# Mutating a nanobody against a DjlA domain protein

The target is a bacterial co-chaperone DjlA N-terminal domain-containing protein: MLDVLDREDRLQLMRFVCSFAWADLEVSDNERDFIVKMVDRLELDDSERAQVAEWLEVPPRADEVDPTDIPREHRELFLDAARAMILSDGDIDEVEAENLILFDQLLR

The starting binder is a 116-residue nanobody: QLQLVESGGGLVQAGGSLRLSCTASGSTDLMGWFRQGPGKEREFVAYIATSTDFMYYADSVKGRFTISRDNAKNTLYLQMNSLKSEDTAVYYCAAISDGGGIKIVWGKGTRVTVSS

Modelled complex:
């Protein structure tokens, strides 16, 4: 499923996931591990990996993250990635849950 | 309310195989498996999305365990091969549901014991 994403879409997915992880102003160890493994799974190149590493330290800027820029054909996959990241902790952060509901509604 | 019922746990020798099942009473967005070994924290094992084939494995089980689903039966599977003693745990099915807001729903668990 991830192999349907072109290179720009893969980086956009990682920007979305990182932005989502920062929703409560912290990135948990489990979220960081998920993001690092996604970077490997998406086979990002060195410059793309460096960009994701920066997003793990400083959240993507608000003007770089517009959910409506996500290609319609990939929106369910992006939401599934966010759901998977939330599940990986085994506990739901209330802010992340509210943001996921909002994104689900906006991207319908 | 969404309910999850696990089955398939048991006693198995190291190197052996076991298949776990989890049947959901309703629709889900994503399902997965967690486990809790003796004296350990509950840890993630694997998950799979319902509508996309997005799936993900913990490093400790990658290559040995395969997660899958049968959407017609609302059933999640975990095929566990090359079992090791450190796989001994209670295995829990978990889901995020479509229509109930964002909640993790847990099953009661099924016990897997891997003997040397």
């Amino acid at each position: 499923m991830l192999d349907v994403l072109d290179r720009e879409d893969r980086l956009q997915l990682m920007r979305f996931v990182c932005s989502f992880a920062w929703a409560d102003l912290e990135v948990s160890d489990n979220e960081r591990d998920f993001i690092v493994k996604m970077v490997d799974r998406l086979e990002l190149d060195d410059s793309e990996r460096a960009q994701v590493a920066e997003w793990l330290e400083v959240p993507p800027r608000a003007d770089e993250v517009d959910p409506t820029d996500i290609p319609r054909e990939h929106r369910e996959l992006f939401l599934d990635a966010a759901r998977a990241m939330i599940l990986s902790d085994g506990d739901i952060d209330e802010v992340e849950a509210e943001n996921l509901i909002l994104f689900d509604q906006l991207l319908r | 309310q969404l309910q999850l019922v696990e089955s398939g746990g048991g006693l198995v020798q190291a190197g052996g195989s076991l298949r776990l099942s989890c049947t959901a009473s309703g629709s889900t967005d994503l399902m997965g498996w967690f486990r809790q070994g003796p004296g350990k924290e509950r840890e993630f094992v694997a998950y799979i999305a319902t509508s996309t084939d997005f799936m993900y494995y913990a490093d400790s089980v990658k290559g040995r365990f395969t997660i899958s689903r049968d959407n017609a039966k609302n059933t999640l599977y975990l095929q566990m091969n090359s079992l090791k003693s450190e796989d001994t745990a209670v295995y829990y099915c978990a889901a995020i549901s479509d229509g109930g807001g964002i909640k993790i729903v847990w099953g009661k668990g099924t016990r897997v014991t891997v003997s040397s």

The site is mostly helical. Target L2, F34, M38, L77, A81 and A84 form one hydrophobic patch, and L87, I92, A97, L100 and I101 offer further nonpolar surface. Charged target residues include K37, R41, E76, D80, R83 and D104.

All structures and outcomes here are computed predictions, not measurements. Numbering is sequential along each chain and follows no antibody scheme. Mutations are always in the binder, and each variant is built on and compared with the incumbent, the best design so far.

## S51→A

Q: Does S51→A favour or disfavour binding?

A: It is predicted to disfavour binding. Binder S51 only grazes target E76 and D80, and the alanine variant cannot be placed reliably. The hydroxyl may help beside these acids, but such light contacts do not explain the loss.

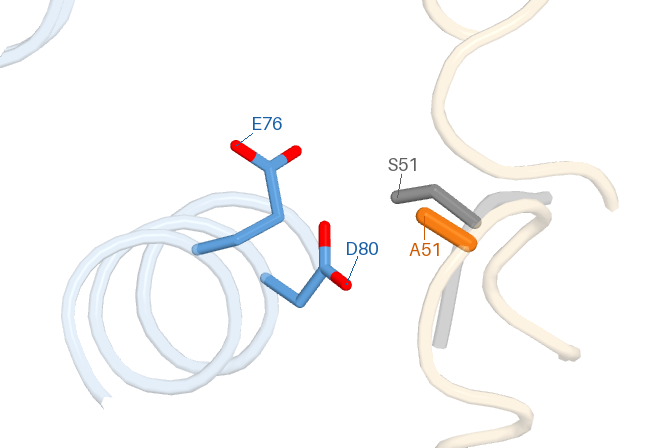
S51→A near target E76 and D80, with the old side chain gray, the new one orange and target residues blue. Only one of the repeated predictions is pictured each time, with dashes for its possible hydrogen bonds; only those that persist from model to model count as bonds in the text.

## F54→I

Q: Would F54→I bind better or worse than the incumbent?

A: Worse, by prediction. Binder F54 rests against target L2, F34, M38, L77, D80, A81 and A84, whereas the isoleucine variant has no dependable pose. A smaller, branched side chain probably cannot span this patch as the ring does.

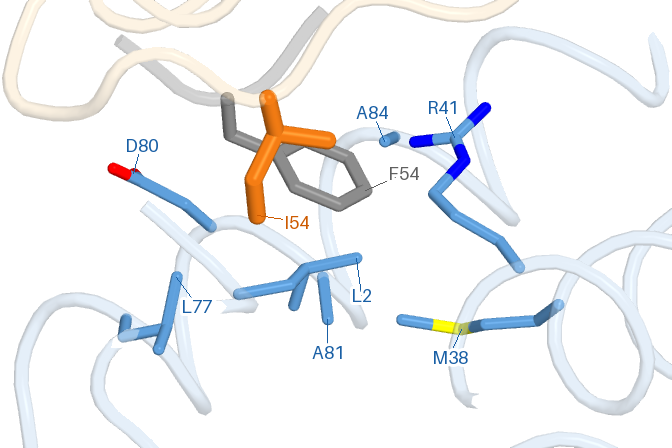
F54→I among target L2, M38, L77, A81 and A84.

## M31→E

Q: What does M31→E do to the strength of the complex?

A: It greatly strengthens the modelled complex, and this variant becomes the incumbent. Binder M31 has no lasting contact, while E31 forms a salt bridge with target R83 and lies against L87. Pairing with the arginine plausibly helps, although other contacts shift too. Binder F44 gains target S88 and binder Y47 gains R83, while binder D29 and L30 lose packing there.

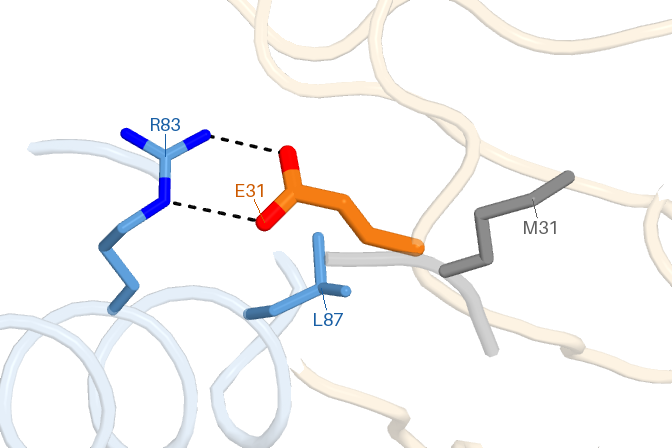
M31→E beside target R83 and L87.

## L30→G/I102→V

Q: Could you tell me whether L30→G/I102→V improves affinity?

A: Yes, predicted affinity improves, and both mutations are carried forward. Binder position 30 has no stable contact before or after. V102 keeps the isoleucine's contacts with target A97, L100 and I101 and adds I92.

Binder D98 replaces E31 as the salt-bridge partner of target R83, also approaching the like-charged D104, and binder D29 packs against R83 again. Glycine may let its loop settle differently, but this variant alone cannot separate the two mutations.

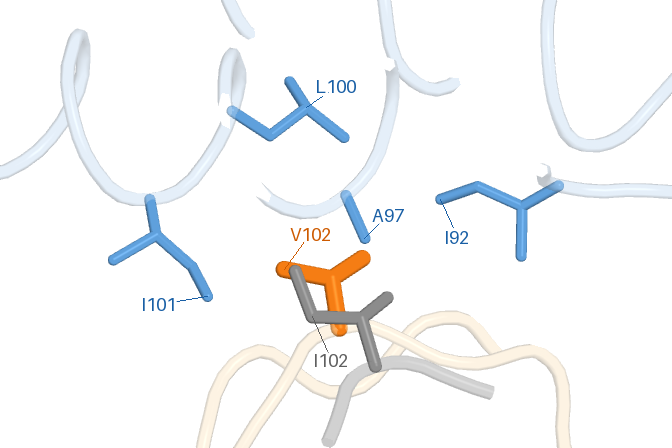
I102→V with target I92, A97, L100 and I101.

## F54→Y

Q: Does binding survive F54→Y intact?

A: No, it is predicted to weaken sharply. Tyrosine keeps target L2, F34 and M38 and reaches R41, but loses L77, A81 and A84. Binder D98 also loses its bridge to target R83. The hydroxyl probably suits the nonpolar patch poorly and displaces the ring.

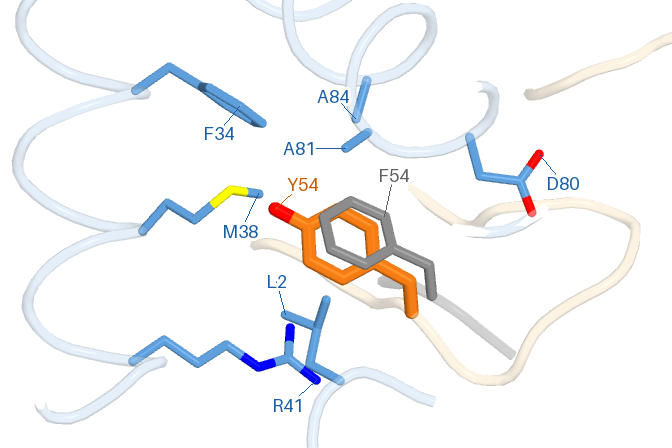
F54→Y among target L2, F34, M38, R41, A81 and A84.

## D53→E

Q: Is D53→E any cause for concern?

A: No, it seems to leave predicted binding alone, and the incumbent stays. Binder D53 touches target M1, while E53 finds no regular partner. The bridge from binder D98 to target R83 also goes, so neither contact appears essential.

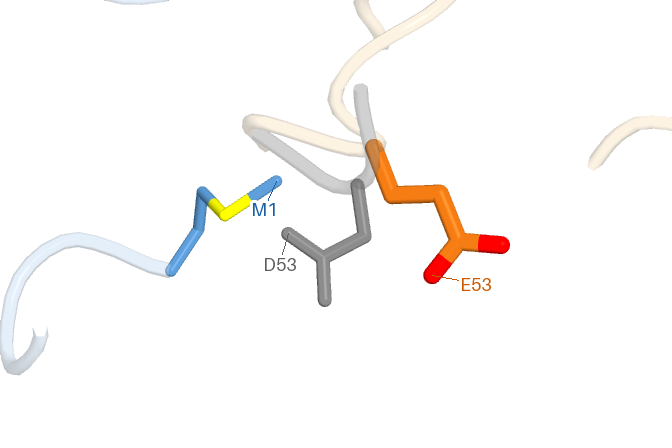
D53→E near target M1.

## Y56→L

Q: Does Y56→L favour or disfavour binding?

A: It does neither in the model. Leucine retains target F34 and K37 and exchanges S88 for M38 and R41. Nearby, binder D53 gains a hydrogen bond to the backbone of target M1, while binder M55 loses its backbone bond to target R41. The gains and losses may cancel.

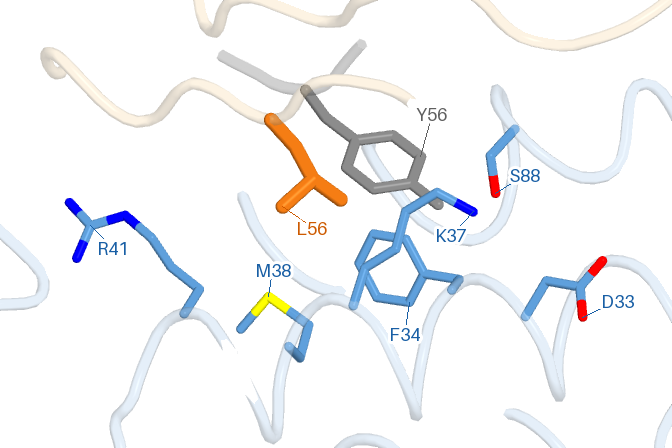
Y56→L with target F34, K37, M38, R41 and S88.

## I96→D

Q: Would I96→D bind better or worse than the incumbent?

A: It is expected to bind worse. Binder I96 packs against target R83 and L87. Aspartate makes a salt bridge with R83 but gives up L87, and binder D98 loses its own bridge to that arginine. The likely cost is lost nonpolar packing with no net gain in charge pairing.

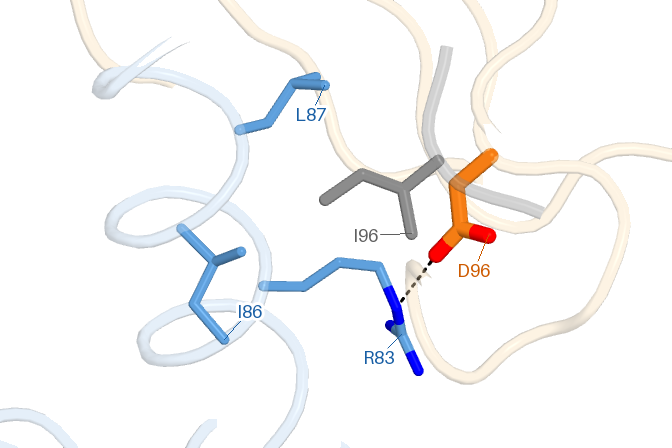
I96→D beside target R83, I86 and L87.

## V102→I

Q: What does V102→I do to the strength of the complex?

A: Nothing notable is predicted, so V102 stays. The restored isoleucine touches target A97 and I101 but not I92 or L100, and binder D98 loses its salt bridge. Since this reversal matters so little, L30→G probably supplies most of the earlier paired gain.

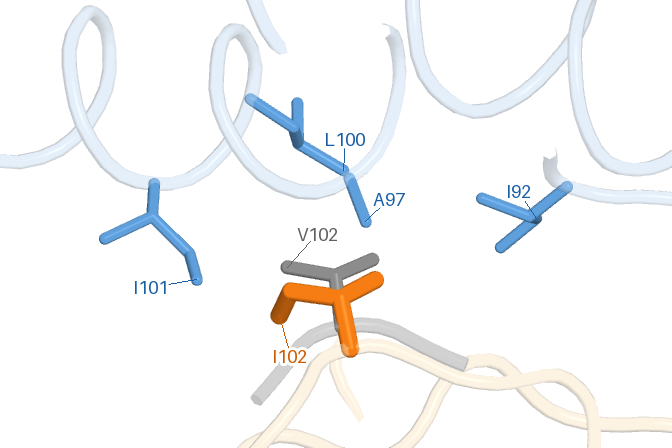
V102→I with target I92, A97, L100 and I101.

## D53→W

Q: Does D53→W improve affinity for the target?

A: No, computed affinity is steady. Tryptophan lies against target M1 just as aspartate does. Such different side chains faring alike suggests a position on the rim, with room to spare.

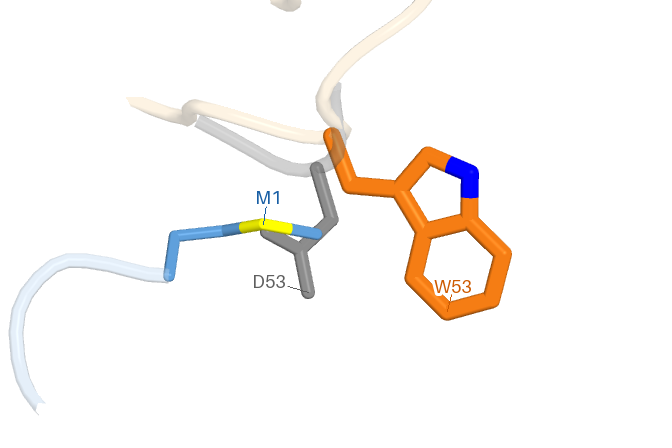
D53→W near target M1.

## D29→K

Q: Does binding come through D29→K intact?

A: Yes, and it is predicted to improve, making this the incumbent. Lysine preserves the packing against target R83 and adds a salt bridge to D104, despite lying near the positive R83 and R108. Binder D98 loses both its bridge to R83 and its close approach to D104. Giving target D104 a positive neighbour in place of a negative one may outweigh the new repulsion.

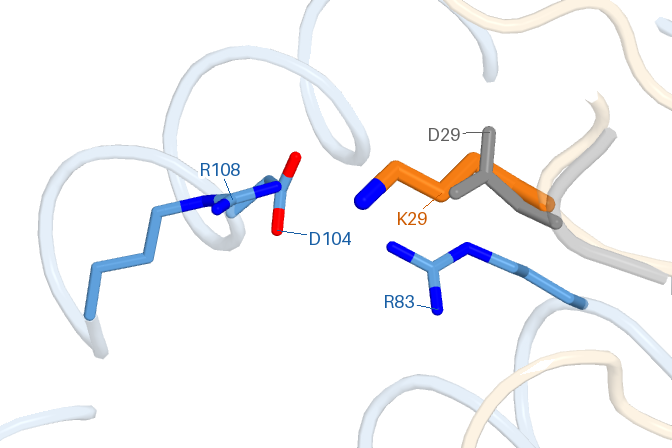
D29→K among target R83, D104 and R108.

## M55→T/G99→L

Q: Should I worry about M55→T/G99→L?

A: No, modelled binding is about the same. Binder residue 55 hydrogen-bonds to target R41 through its backbone, which threonine does too. Binder residue 99 makes no persistent contact as either glycine or leucine.

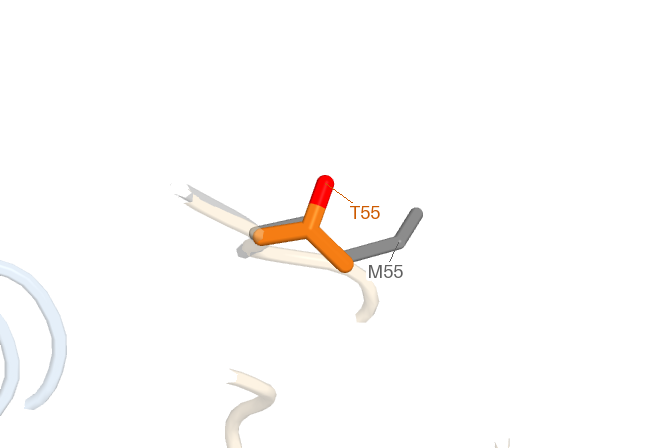
M55→T, with no target residue near enough to draw.

## D53→G/Y56→F

Q: Does D53→G/Y56→F favour or disfavour binding?

A: Neither, by prediction. Glycine only brushes target M1, against which aspartate packs. Phenylalanine keeps target F34 and K37 but loses S88, suggesting that the tyrosine hydroxyl is dispensable.

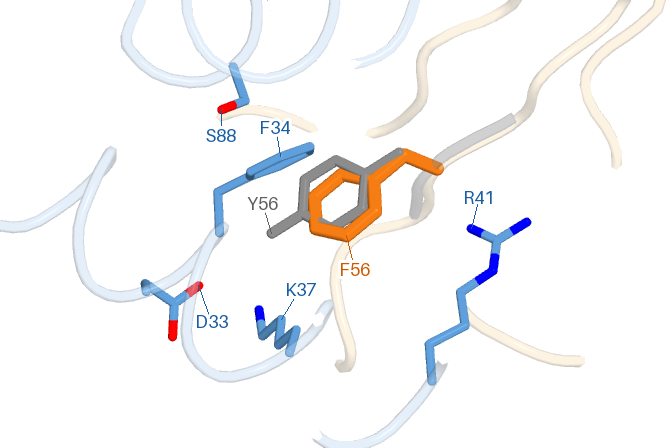
Y56→F with target F34, K37, R41 and S88.

## M55→T

Q: Would M55→T alone bind better or worse than the incumbent?

A: Neither; expected binding is about equal. The backbone hydrogen bond to target R41 persists, so the methionine side chain appears to add little.

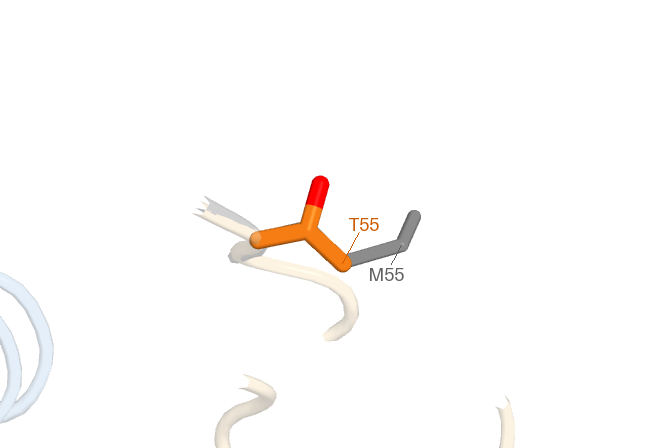
M55→T, with no target residue within drawing range.

## F54→Y on the K29 design

Q: What does F54→Y do to the strength of this complex?

A: It greatly weakens the predicted complex. The ring keeps target A84 this time, but again loses L77 and A81 and picks up R41. Binder F34 also loses target S88, and binder T52 its packing against target E76. A large loss on two backgrounds supports the idea that this patch cannot accommodate the hydroxyl.

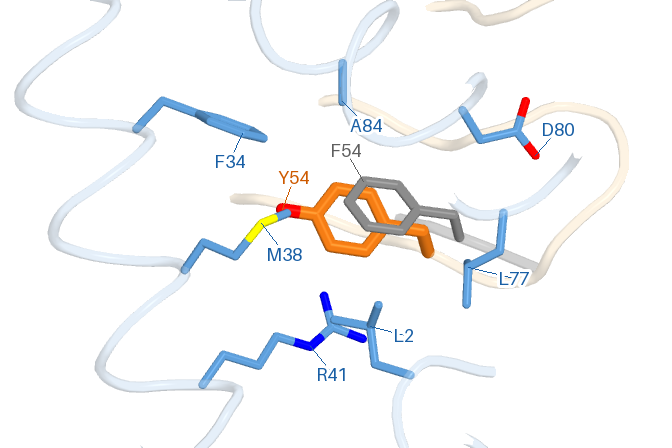
F54→Y among target L2, F34, M38, R41, L77 and A84.

## I96→L/D98→E

Q: Can you say whether I96→L/D98→E improves affinity?

A: It does not; predicted affinity holds steady. Leucine preserves the packing against target R83 and L87, which fits a preference for nonpolar bulk here. Binder D98 has no firm contact in the incumbent, and E98 comes near the like-charged target D104 without an evident net penalty.

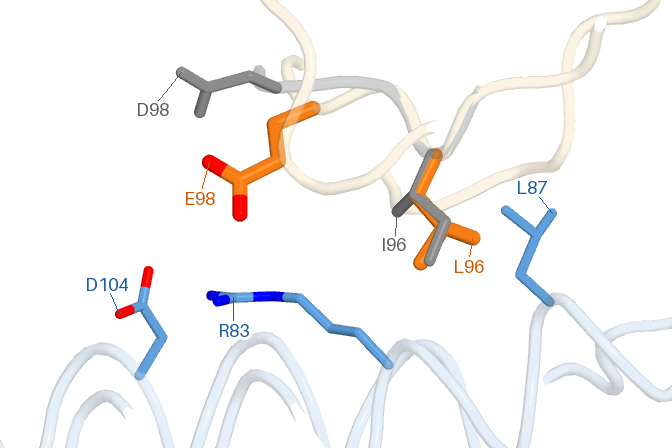
I96→L/D98→E with target R83, L87 and D104.

## D53→E/M55→T

Q: Does binding survive D53→E/M55→T intact?

A: Yes, it is intact in the model. Contact between binder residue 53 and target M1 becomes faint, and T55 keeps the backbone bond to target R41. Binder S51 loses its packing against target E76. The result matches those of the two single mutations.

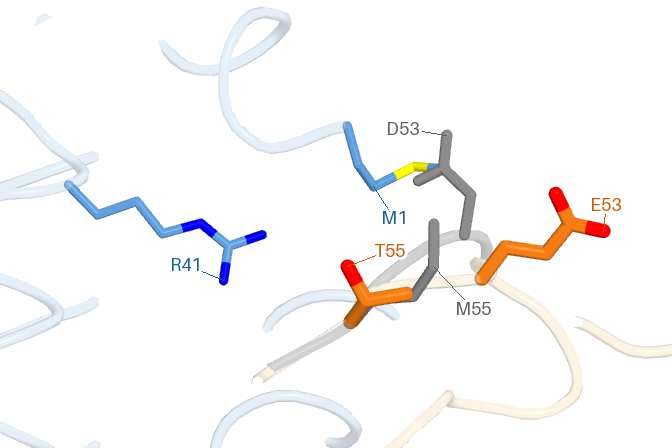
D53→E/M55→T near target M1 and R41.

## G99→L

Q: Is there reason to be wary of G99→L?

A: No, computed binding seems unaffected. Neither residue engages the target consistently, so the added side chain probably lies outside the interface.

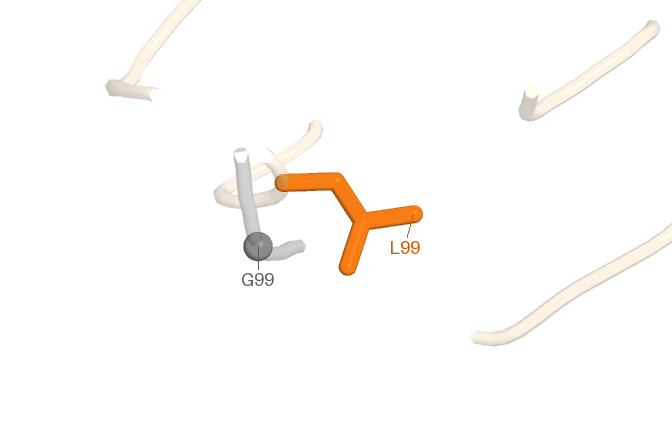
G99→L, with no target residue close enough to show.

## A49→L/T52→Y

Q: Does A49→L/T52→Y favour or disfavour binding?

A: It is predicted to disfavour binding strongly. Binder L49 keeps target D80 and adds A84. Binder T52 packs against target E76 and D80 and hydrogen-bonds to D80, whereas Y52 meets target M1 and L77 instead. Binder S51 also loses its hydrogen bond to target E76, among other shifts. The added bulk probably disrupts a close polar fit, though neither mutation can be blamed alone.

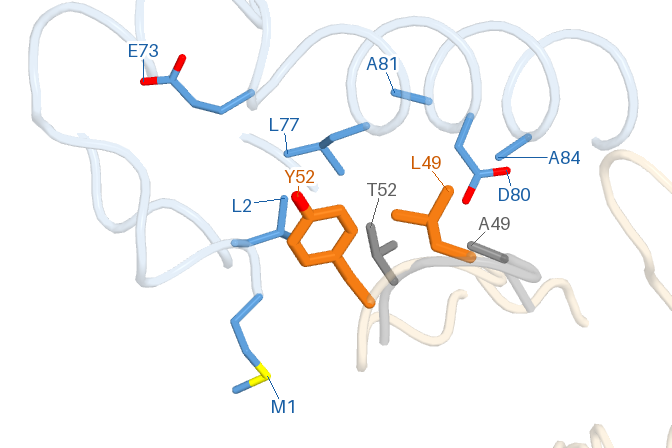
A49→L/T52→Y, with the old binder laid onto the new pose, near target M1, L77, D80 and A84.

## The final design

The best design carries D29→K/L30→G/M31→E/I102→V: QLQLVESGGGLVQAGGSLRLSCTASGSTKGEGWFRQGPGKEREFVAYIATSTDFMYYADSVKGRFTISRDNAKNTLYLQMNSLKSEDTAVYYCAAISDGGGVKIVWGKGTRVTVSS

It is predicted to bind far better than the starting nanobody, with moderate confidence in the modelled interface.

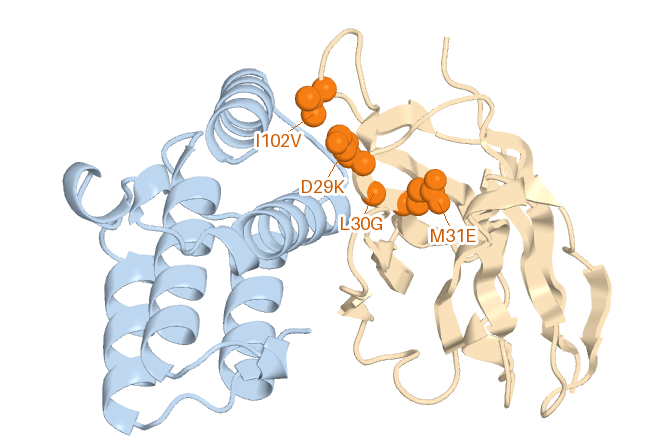
The whole final complex, with the target pale blue, the binder pale orange and side chains that differ from the start as orange spheres.

## What this target wants

The predictions favour phenylalanine at binder position 54, spanning target L2, F34, M38, L77, A81 and A84. They also favour nonpolar packing around target L87, supplied by binder F34, Y47, I104 and either isoleucine or leucine at 96. Valine and isoleucine at binder 102 both serve against target A97 and I101. Near target E76 and D80, the preferred binder residues are small: A49 and the hydrogen-bonding S51 and T52.

The predicted gains centre on binder positions 29 to 31, with lysine at 29 to pair with target D104, probably glycine at 30, and glutamate at 31. E31 brings the largest gain but has no steady contact in the final model, so its lasting role is uncertain.

Binder positions 53, 55, 56 and 99 tolerate the substitutions tried without benefiting from them. The predictions argue against tyrosine or isoleucine at 54, aspartate at 96, alanine at 51, and enlarging 49 and 52 together.